# Nanobody substitutions at the surface of an N-acetyltransferase

The target is an N-acetyltransferase from an Alphaproteobacteria bacterium, possibly one domain of the full protein: MFTIRDASLSEIMKAHALVPEFGEGGDVDFAGRLSGTTSLSIIGLAGDAVAGYAVCYLKDNCTAYIWMVGTLPDYRRQGVYQQLFTHIHAWAVGQGATRLVLKTRNNKRHMLAWLVKNDFLFTEIEPQDDISQNRILTEKLI

The starting binder is a 113-residue nanobody: QVQLQESGGGLVQPGGSLRLSCAASGTDISRPYGGWYRQAPGKERELVASITSYNPTKYAESVEGRFTISRDNVKNTLYLQMNSLKPEDTAMYYCRDLLSDSWGQGTQVTVSS

Predicted structure:
């Protein structure tokens, strides 16, 4: 259904801007965050249309951090997320990492359910003023 | 469904060279997410080399500079060029398609004088 491929930072920034939750926010410094890292930047396509994207980098020799994952509204719950994670998993294993770590917000209920179904363990909660915005830290051994 | 078949193993003297091939068939092998692993008797299977689209290629420290992983997308074949072989390189060598998590049956490499 979806084609997953490597993407330039320019393509990632365009995909990021298409996610409604991020449309009015401040700029994310992709180049600065990824500087000096081993990283993966990928985009998911339905034909010519962007369906989702992901950006990951190694925090150390063992830990792959999934920094950004976004899906566009029209393509949510259609399997693009699974396909992005399949590529992230393959990349992380190929880089010798032994765990994936991901942080998401408590109100991302579909993402949290998907993480549970896919054997991510919740390791820590970072409280926020609004409980729905609490950050949930997760990991999966690979 | 991806099926993998290794070839190119054999007996070689120290300092020699071998080229392993991993032919893939099936629908999903067009992307460059592949790896070579090895398992010596009594040891766990270890990553030898891997290729992912945007690099860097990853090598075990013990083989860096001597082994080269490469891929022919037209033939759907992953290669491992092994130069300057040492007795400690003796193992069963497996290719792995990282996207489908598929393994080949293995090809034996034996380095002895």
């Amino acid at each position: 259904m979806f084609t997953i491929r490597d993407a330039s930072l320019s393509e990632i920034m365009k995909a990021h801007a298409l996610v409604p939750e991020f449309g009015e926010g401040g700029d994310v410094d992709f180049a600065g965050r990824l500087s000096g890292t081993t990283s993966l930047s990928i985009i998911g396509l339905a034909g010519d249309a962007v369906a989702g994207y992901a950006v990951c980098y190694l925090k150390d020799n063992c830990t792959a951090y999934i920094w950004m994952v976004g899906t566009l509204p029209d393509y949510r719950r259609q399997g693009v997320y699974q396909q992005l994670f399949t590529h992230i998993h393959a990349w992380a294993v190929g880089q010798g990492a032994t765990r994936l770590v991901l942080k998401t917000r408590n109100n991302k209920r579909h993402m949290l359910a998907w993480l549970v179904k896919n054997d991510f363990l919740f390791t820590e909660i970072e409280p926020q003023d609004d409980i729905s915005q609490n950050r949930i830290l997760t990991e999966k051994l690979i | 469904q991806v099926q993998l078949q290794e070839s190119g193993g054999g007996l070689v003297q120290p300092g020699g060279s071998l080229r392993l091939s991993c032919a893939a068939s099936g629908t999903d092998i067009s992307r460059p997410y592949g790896g070579w692993y090895r398992q010596a008797p009594g040891k766990e299977r270890e990553l030898v080399a891997s290729i992912t689209s945007y690099n860097p290629t990853k090598y075990a420290e013990s083989v860096e500079g001597r082994f080269t992983i490469s891929r022919d997308n037209v033939k759907n074949t992953l290669y491992l060029q092994m130069n300057s072989l040492k007795p400690e390189d003796t193992a069963m060598y497996y290719c792995r398609d990282l996207l489908s998590d598929s393994w080949g049956q293995g090809t034996q490499v034996t380095v002895s004088s």

The site combines a target helix, running through Thr86, His87, Ala90, Trp91, Val93, Gly94 and Gln95, with strands bearing Ile4, Asp6 and Ser39. The nanobody's CDR1 and CDR3 loops rest on the helix, while CDR2 spans from the helix end to target Asp6. Numbering is sequential along each chain, not by an antibody scheme, and all substitutions are in the binder. Every structure here is a prediction, and each verdict on binding is computed from the predicted interface rather than measured.

## The helix face

The first mutant is Y54S/R96G/L98I. Binder Tyr54 packs on target Asp6, Arg96 grazes target Val93, and Leu98 rests on target Ala90 and Val93. The result is a predicted loss. The model cannot place the mutant reliably; lost packing surface may be responsible, but the three changes cannot be separated.

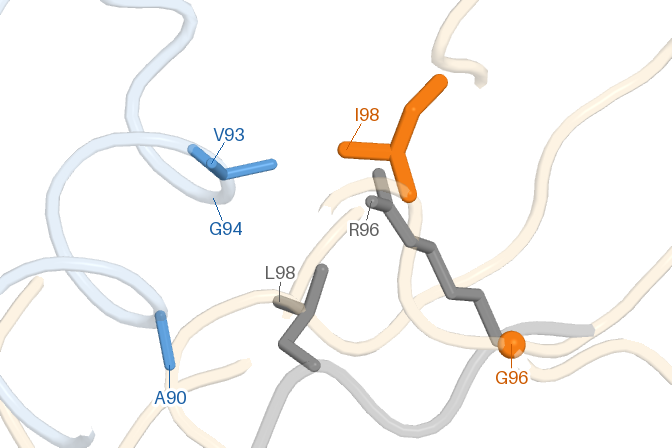
L98I and R96G laid onto the earlier pose near target Ala90, Val93 and Gly94, with old side chains gray, new ones orange and target residues blue. In every panel, a dashed line is a polar contact in that particular model; the text follows the consensus of the predictions, so the two can differ.

Y33D/T52S alters both binder residues that pack on target Trp91. Tyr33 also covers target His87 and Ala90, and Thr52 hydrogen-bonds to target Gln95. By the model, this mutant is less likely to bind. Its position is uncertain, and a short, charged aspartate is probably a poor substitute for a ring on this largely nonpolar patch.

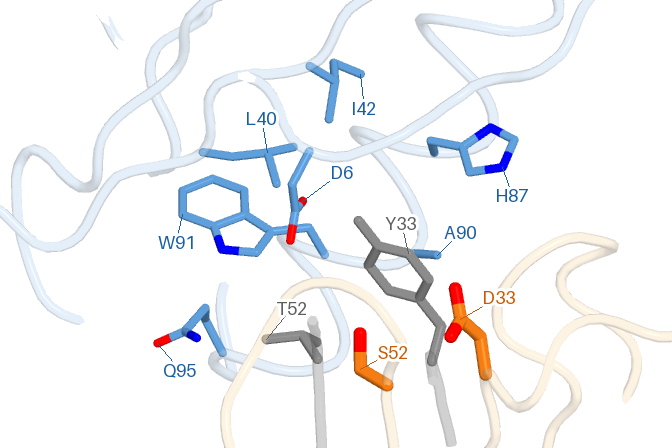
Y33D and T52S with target residues including His87, Ala90, Trp91 and Gln95.

In S50I/L98R, binder Ser50 starts with a hydrogen bond to the backbone of target Gly94, and Leu98 lies against the helix. A predicted loss follows, with no dependable pose. Isoleucine cannot make the serine's side-chain bond, and arginine brings charge to target Ala90 and Val93; either could be costly.

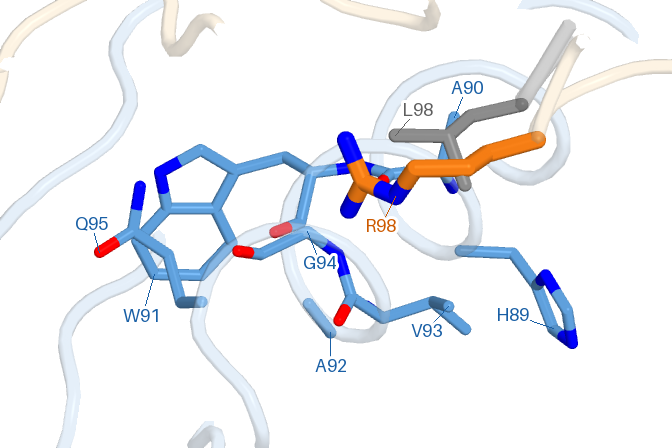
L98R laid onto the earlier pose beside target residues His89 to Gln95.

P56L/L99F changes binder Pro56, which brushes target Thr38 and Gln95, and Leu99, which packs on target Thr86, His87 and Ala90. The model rates binding less likely and settles on no clear arrangement. The phenyl ring may be too bulky, or CDR2 may need its rigid proline.

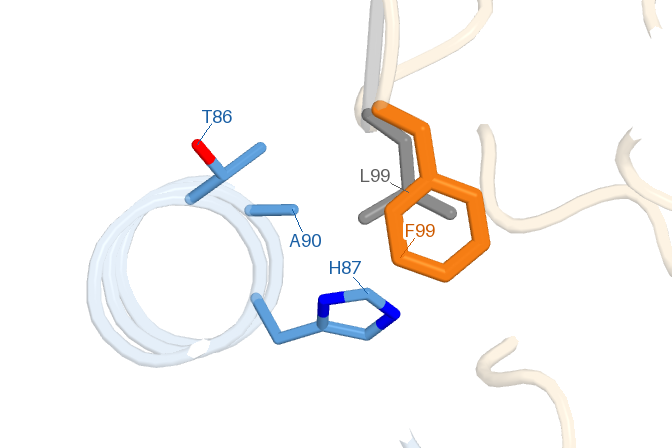
L99F laid onto the earlier pose beside target Thr86, His87 and Ala90.

Y33I/S50L/S53K replaces the binder's ring on the helix and two serines, which bond to target Gly94 and Asp6 respectively. It gives a predicted loss and no trustworthy placement. Lysine could in principle pair with Asp6, but any such benefit seems insufficient to offset removing a ring and two hydroxyls. The starting design remains the running best.

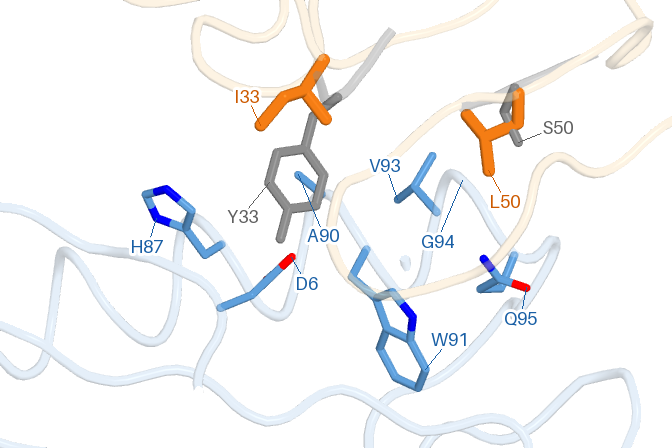
Y33I and S50L laid onto the earlier pose near target His87, Ala90, Trp91 and Gly94.

## The helix end and the strands

R31M/T52L changes binder Arg31, which only skims target Ile4 and Arg5, and Thr52, which contacts target Trp91 and Gln95. This is a predicted gain, and the pair enters the running best. Met31 makes no lasting contact, while Leu52 packs on target Gly94 and Gln95. Binder Asn55 now hydrogen-bonds to target Trp91 and the Ser39 backbone, suggesting that CDR2 sits more favorably, though neither substitution is tested alone.

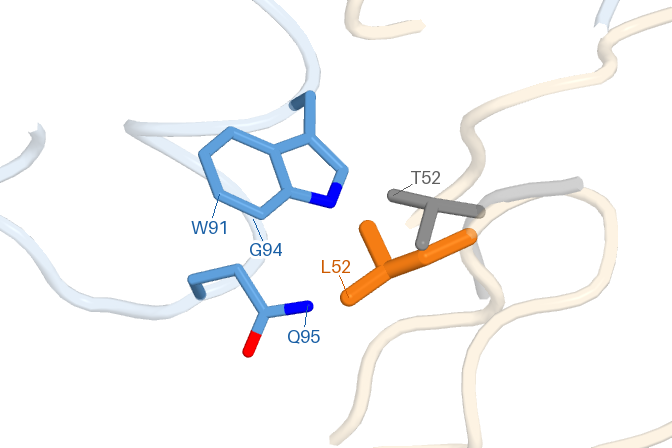
T52L beside target Trp91, Gly94 and Gln95.

In P32R/Y54V, binder Pro32 has no regular partner, whereas Tyr54 leans on target Asp6. The mutant is more likely to bind, by the model, and becomes the running best. Arg32 hydrogen-bonds to the target Ile4 backbone and forms a salt bridge with Asp6, on which Val54 still packs. A long, positive side chain suits this acidic spot and plausibly contributes.

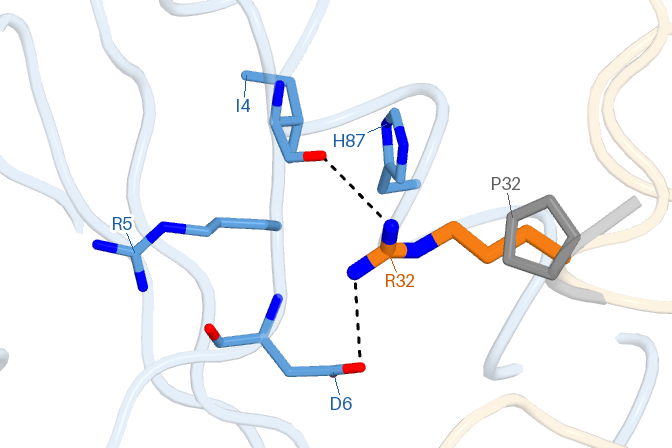
P32R beside target Ile4, Arg5, Asp6 and His87.

S50R/S53R/L98I replaces the binder serines bonded to target Gly94 and Asp6, along with the leucine on target Ala90 and Val93. The predicted loss is large, and the pose becomes unreliable. Arginines may crowd places where a serine fits closely, although Ile98 could share the blame.

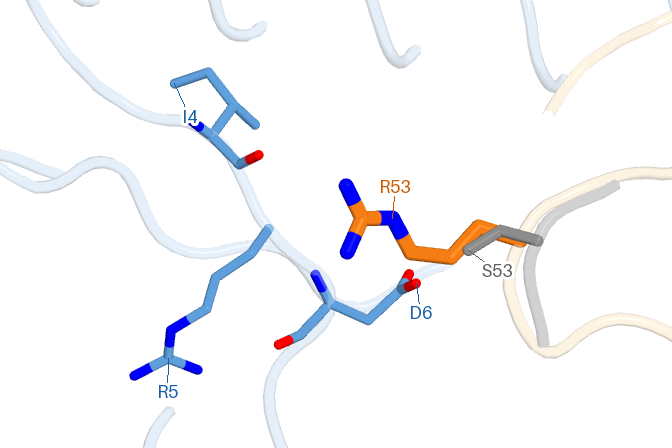
S53R laid onto the earlier pose near target Ile4, Arg5 and Asp6.

I29N/V54T/S100R changes binder Val54, packed on target Asp6, and two residues without steady target contacts. The model returns a predicted gain, so all three are carried forward. Thr54 keeps the packing and hydrogen-bonds to Asp6 through both backbone and side chain, and binder Leu47 now packs on target Gly94. Threonine offers valine's shape with a hydroxyl for the carboxylate. Asn29 and Arg100 still lack partners, though indirect effects remain possible.

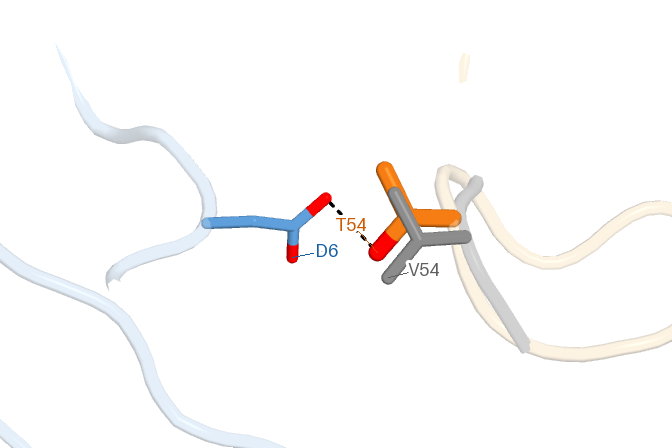
V54T beside target Asp6.

L52F/R96G alters binder Leu52, lying on target Gly94 and Gln95, and Arg96, at the edge of target Val93. By the model, binding becomes far less likely. Phe52 adds contact with target Trp91, but binder Thr54 loses its hydrogen bonds to Asp6, and Asn55 its bond to Gln95. The ring may displace CDR2, or the glycine may loosen the base of CDR3.

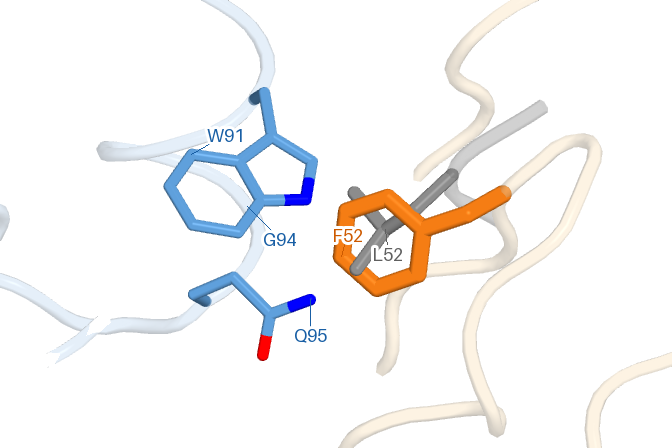
L52F beside target Trp91, Gly94 and Gln95.

## CDR3 along the helix

K58Y/L99V replaces binder Lys58, which packs on target Gln95 and bonds to its backbone, and Leu99, which spans target Thr86, His87 and Ala90. The outcome is a predicted loss. Tyr58 packs on target Gln95 and Gly96 without that bond, and the shorter Val99 misses Thr86. Binder Thr57 gains a bond to target Gly94, but binder Arg32, Tyr33 and Leu47 each lose a contact, suggesting a shift across the interface.

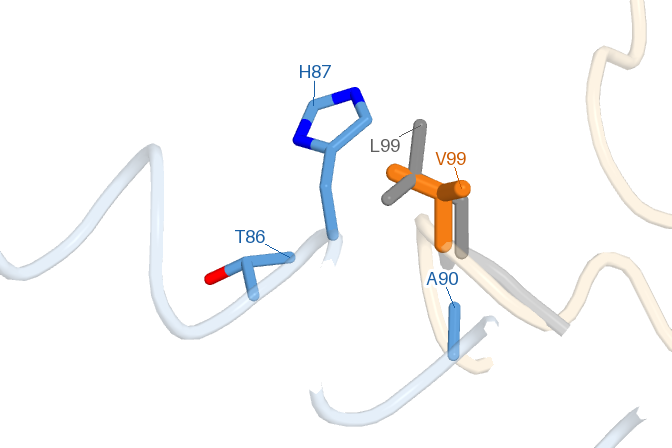
L99V beside target Thr86, His87 and Ala90.

L52K/L99S exchanges two binder leucines, one on target Gly94 and Gln95, the other on Thr86, His87 and Ala90. A large predicted loss results, with no well-defined complex. Polar replacements probably remove hydrophobic packing at both ends of this helical stretch.

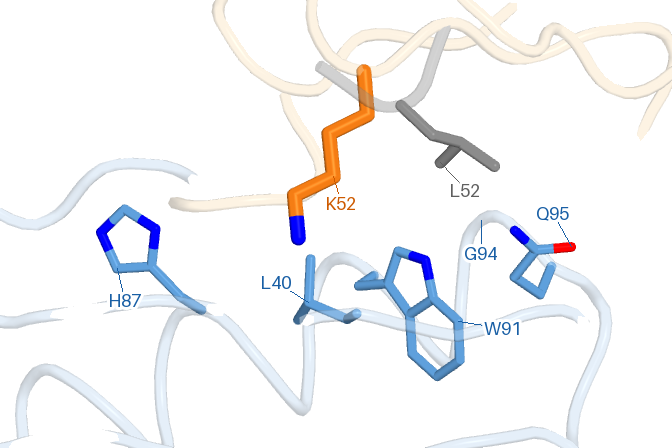
L52K laid onto the earlier pose near target Trp91, Gly94 and Gln95.

L98A/L99I changes the adjacent binder leucines that cover the target helix from Thr86 to Val93. This mutant is much less likely to bind, by the model, which cannot dock it with confidence. Alanine shortens one side chain and isoleucine moves the other's branch point, so hydrophobicity without the matching shape appears insufficient.

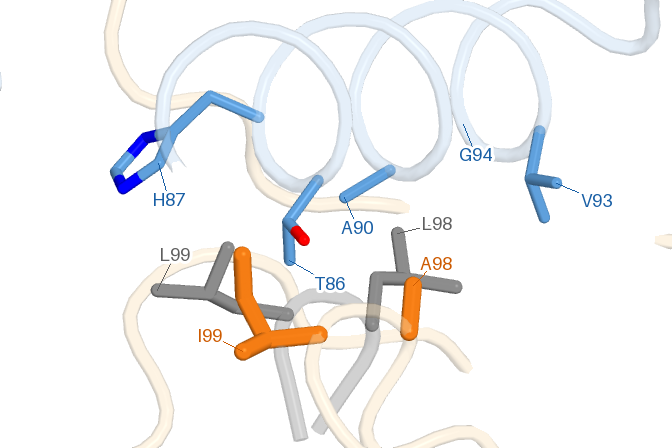
L98A and L99I near target Thr86, His87, Ala90, Val93 and Gly94.

## CDR1 and CDR2 around Asp6 and Trp91

In N55S/D101N, binder Asn55 hydrogen-bonds to target Trp91, Gln95 and the Ser39 backbone, while Asp101 has no steady partner. Predicted binding is essentially unchanged, and the running best stands. Ser55 keeps only the Trp91 bond and Asn101 makes no regular contact, so the other two bonds may add little.

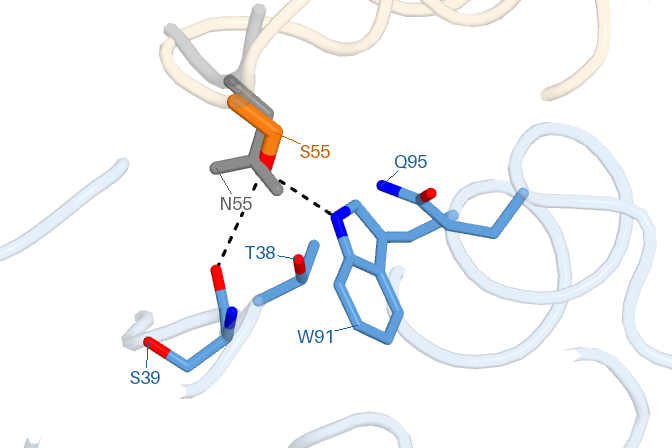
N55S beside target Thr38, Ser39, Trp91 and Gln95.

R32E/Y33K replaces binder Arg32, bonded to the target Ile4 backbone, and Tyr33, packed on target His87 and Ala90. The model shows a large predicted loss. Glu32 finds no stable partner, Lys33 scarcely meets the helix, and binder Leu47 and Asn55 lose contacts, although Leu52 reaches target Trp91. Repulsion from target Asp6 and removal of the ring are both plausible causes.

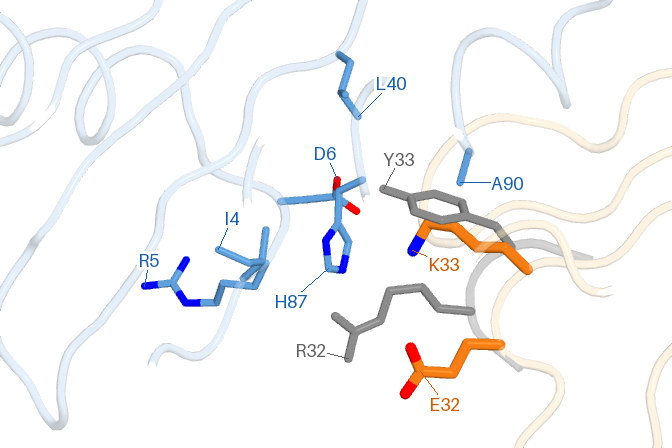
R32E and Y33K near target Ile4, Asp6, His87 and Ala90.

T54Y/N55T alters binder Thr54, bonded to target Asp6, and Asn55, bonded to target Ser39, Trp91 and Gln95. Binding is predicted to be far less likely. Tyr54 retains the packing and backbone bond but loses the side-chain bond. Thr55 bonds only to Trp91 and packs on it, as Leu52 now does, while Leu47 leaves target Gly94. Since Ser55 is tolerated with that same single bond, the likelier causes are the change at 54 or crowding by the branched threonine.

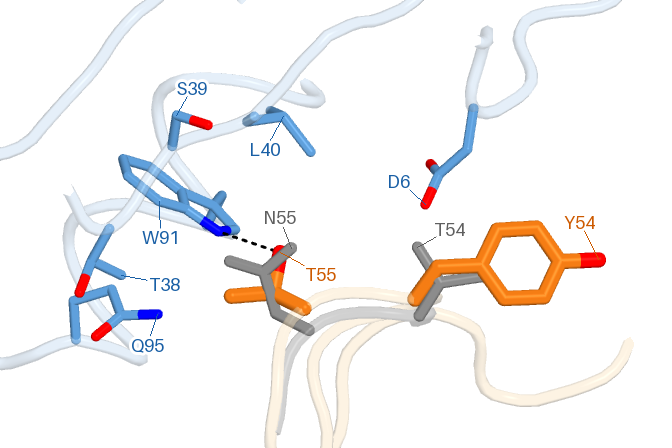
T54Y and N55T near target Asp6, Ser39, Trp91 and Gln95.

M31F changes a single binder residue with no consistent target contact. It yields a predicted gain and becomes the running best. Phe31 has no steady partner either, though binder Leu52 now packs on target Trp91. That contact also appears in poorer mutants, so the contacts do not explain the gain.

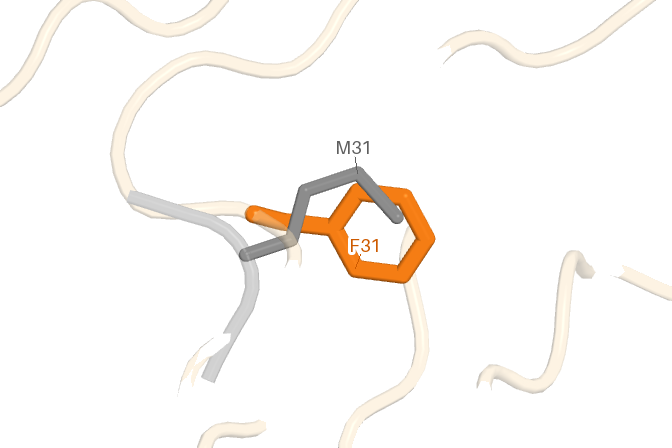
M31F, with no target residue close enough to be drawn.

## What the target wants

The best design overall carries I29N/R31F/P32R/T52L/Y54T/S100R. It has a confidently modelled interface and is far more likely to bind than the start, by the model.

Its sequence is: QVQLQESGGGLVQPGGSLRLSCAASGTDNSFRYGGWYRQAPGKERELVASILSTNPTKYAESVEGRFTISRDNVKNTLYLQMNSLKPEDTAMYYCRDLLRDSWGQGTQVTVSS

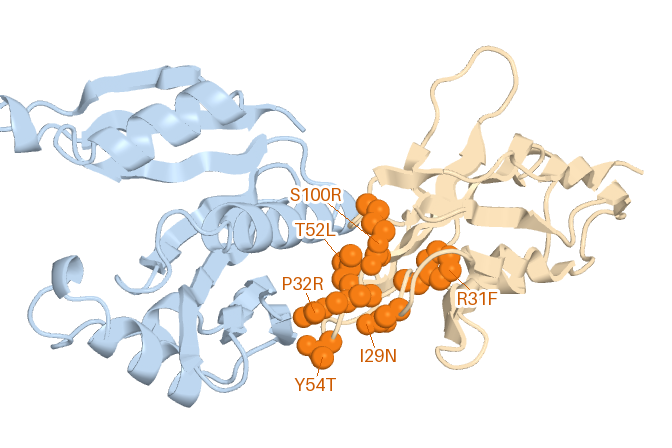
The final complex, with the target pale blue, the binder pale orange and side chains that differ from the start as orange spheres.

Along the target helix, the predictions favor a ring and well-fitted aliphatic side chains: binder Tyr33 on His87, Ala90 and Trp91, Leu98 and Leu99 from Thr86 to Val93, and Leu52 on Trp91, Gly94 and Gln95. At the helix end, they favor keeping binder Ser50 and Lys58 as hydrogen-bond partners for the target backbone.

Around target Asp6, the predictions favor a positive charge at binder position 32 and small hydroxyl side chains at 53 and 54. Position 55 accepts asparagine or serine, and phenylalanine is preferred to methionine at 31 for reasons that remain unclear.

The predictions disfavor mutants with charge at 33, 52 or 98, an acid at 32, bulk at 50 or 53, glycine at 96, or reshaped leucines at 52, 98 and 99. These warnings come from combined substitutions, so the cost of each alone remains uncertain.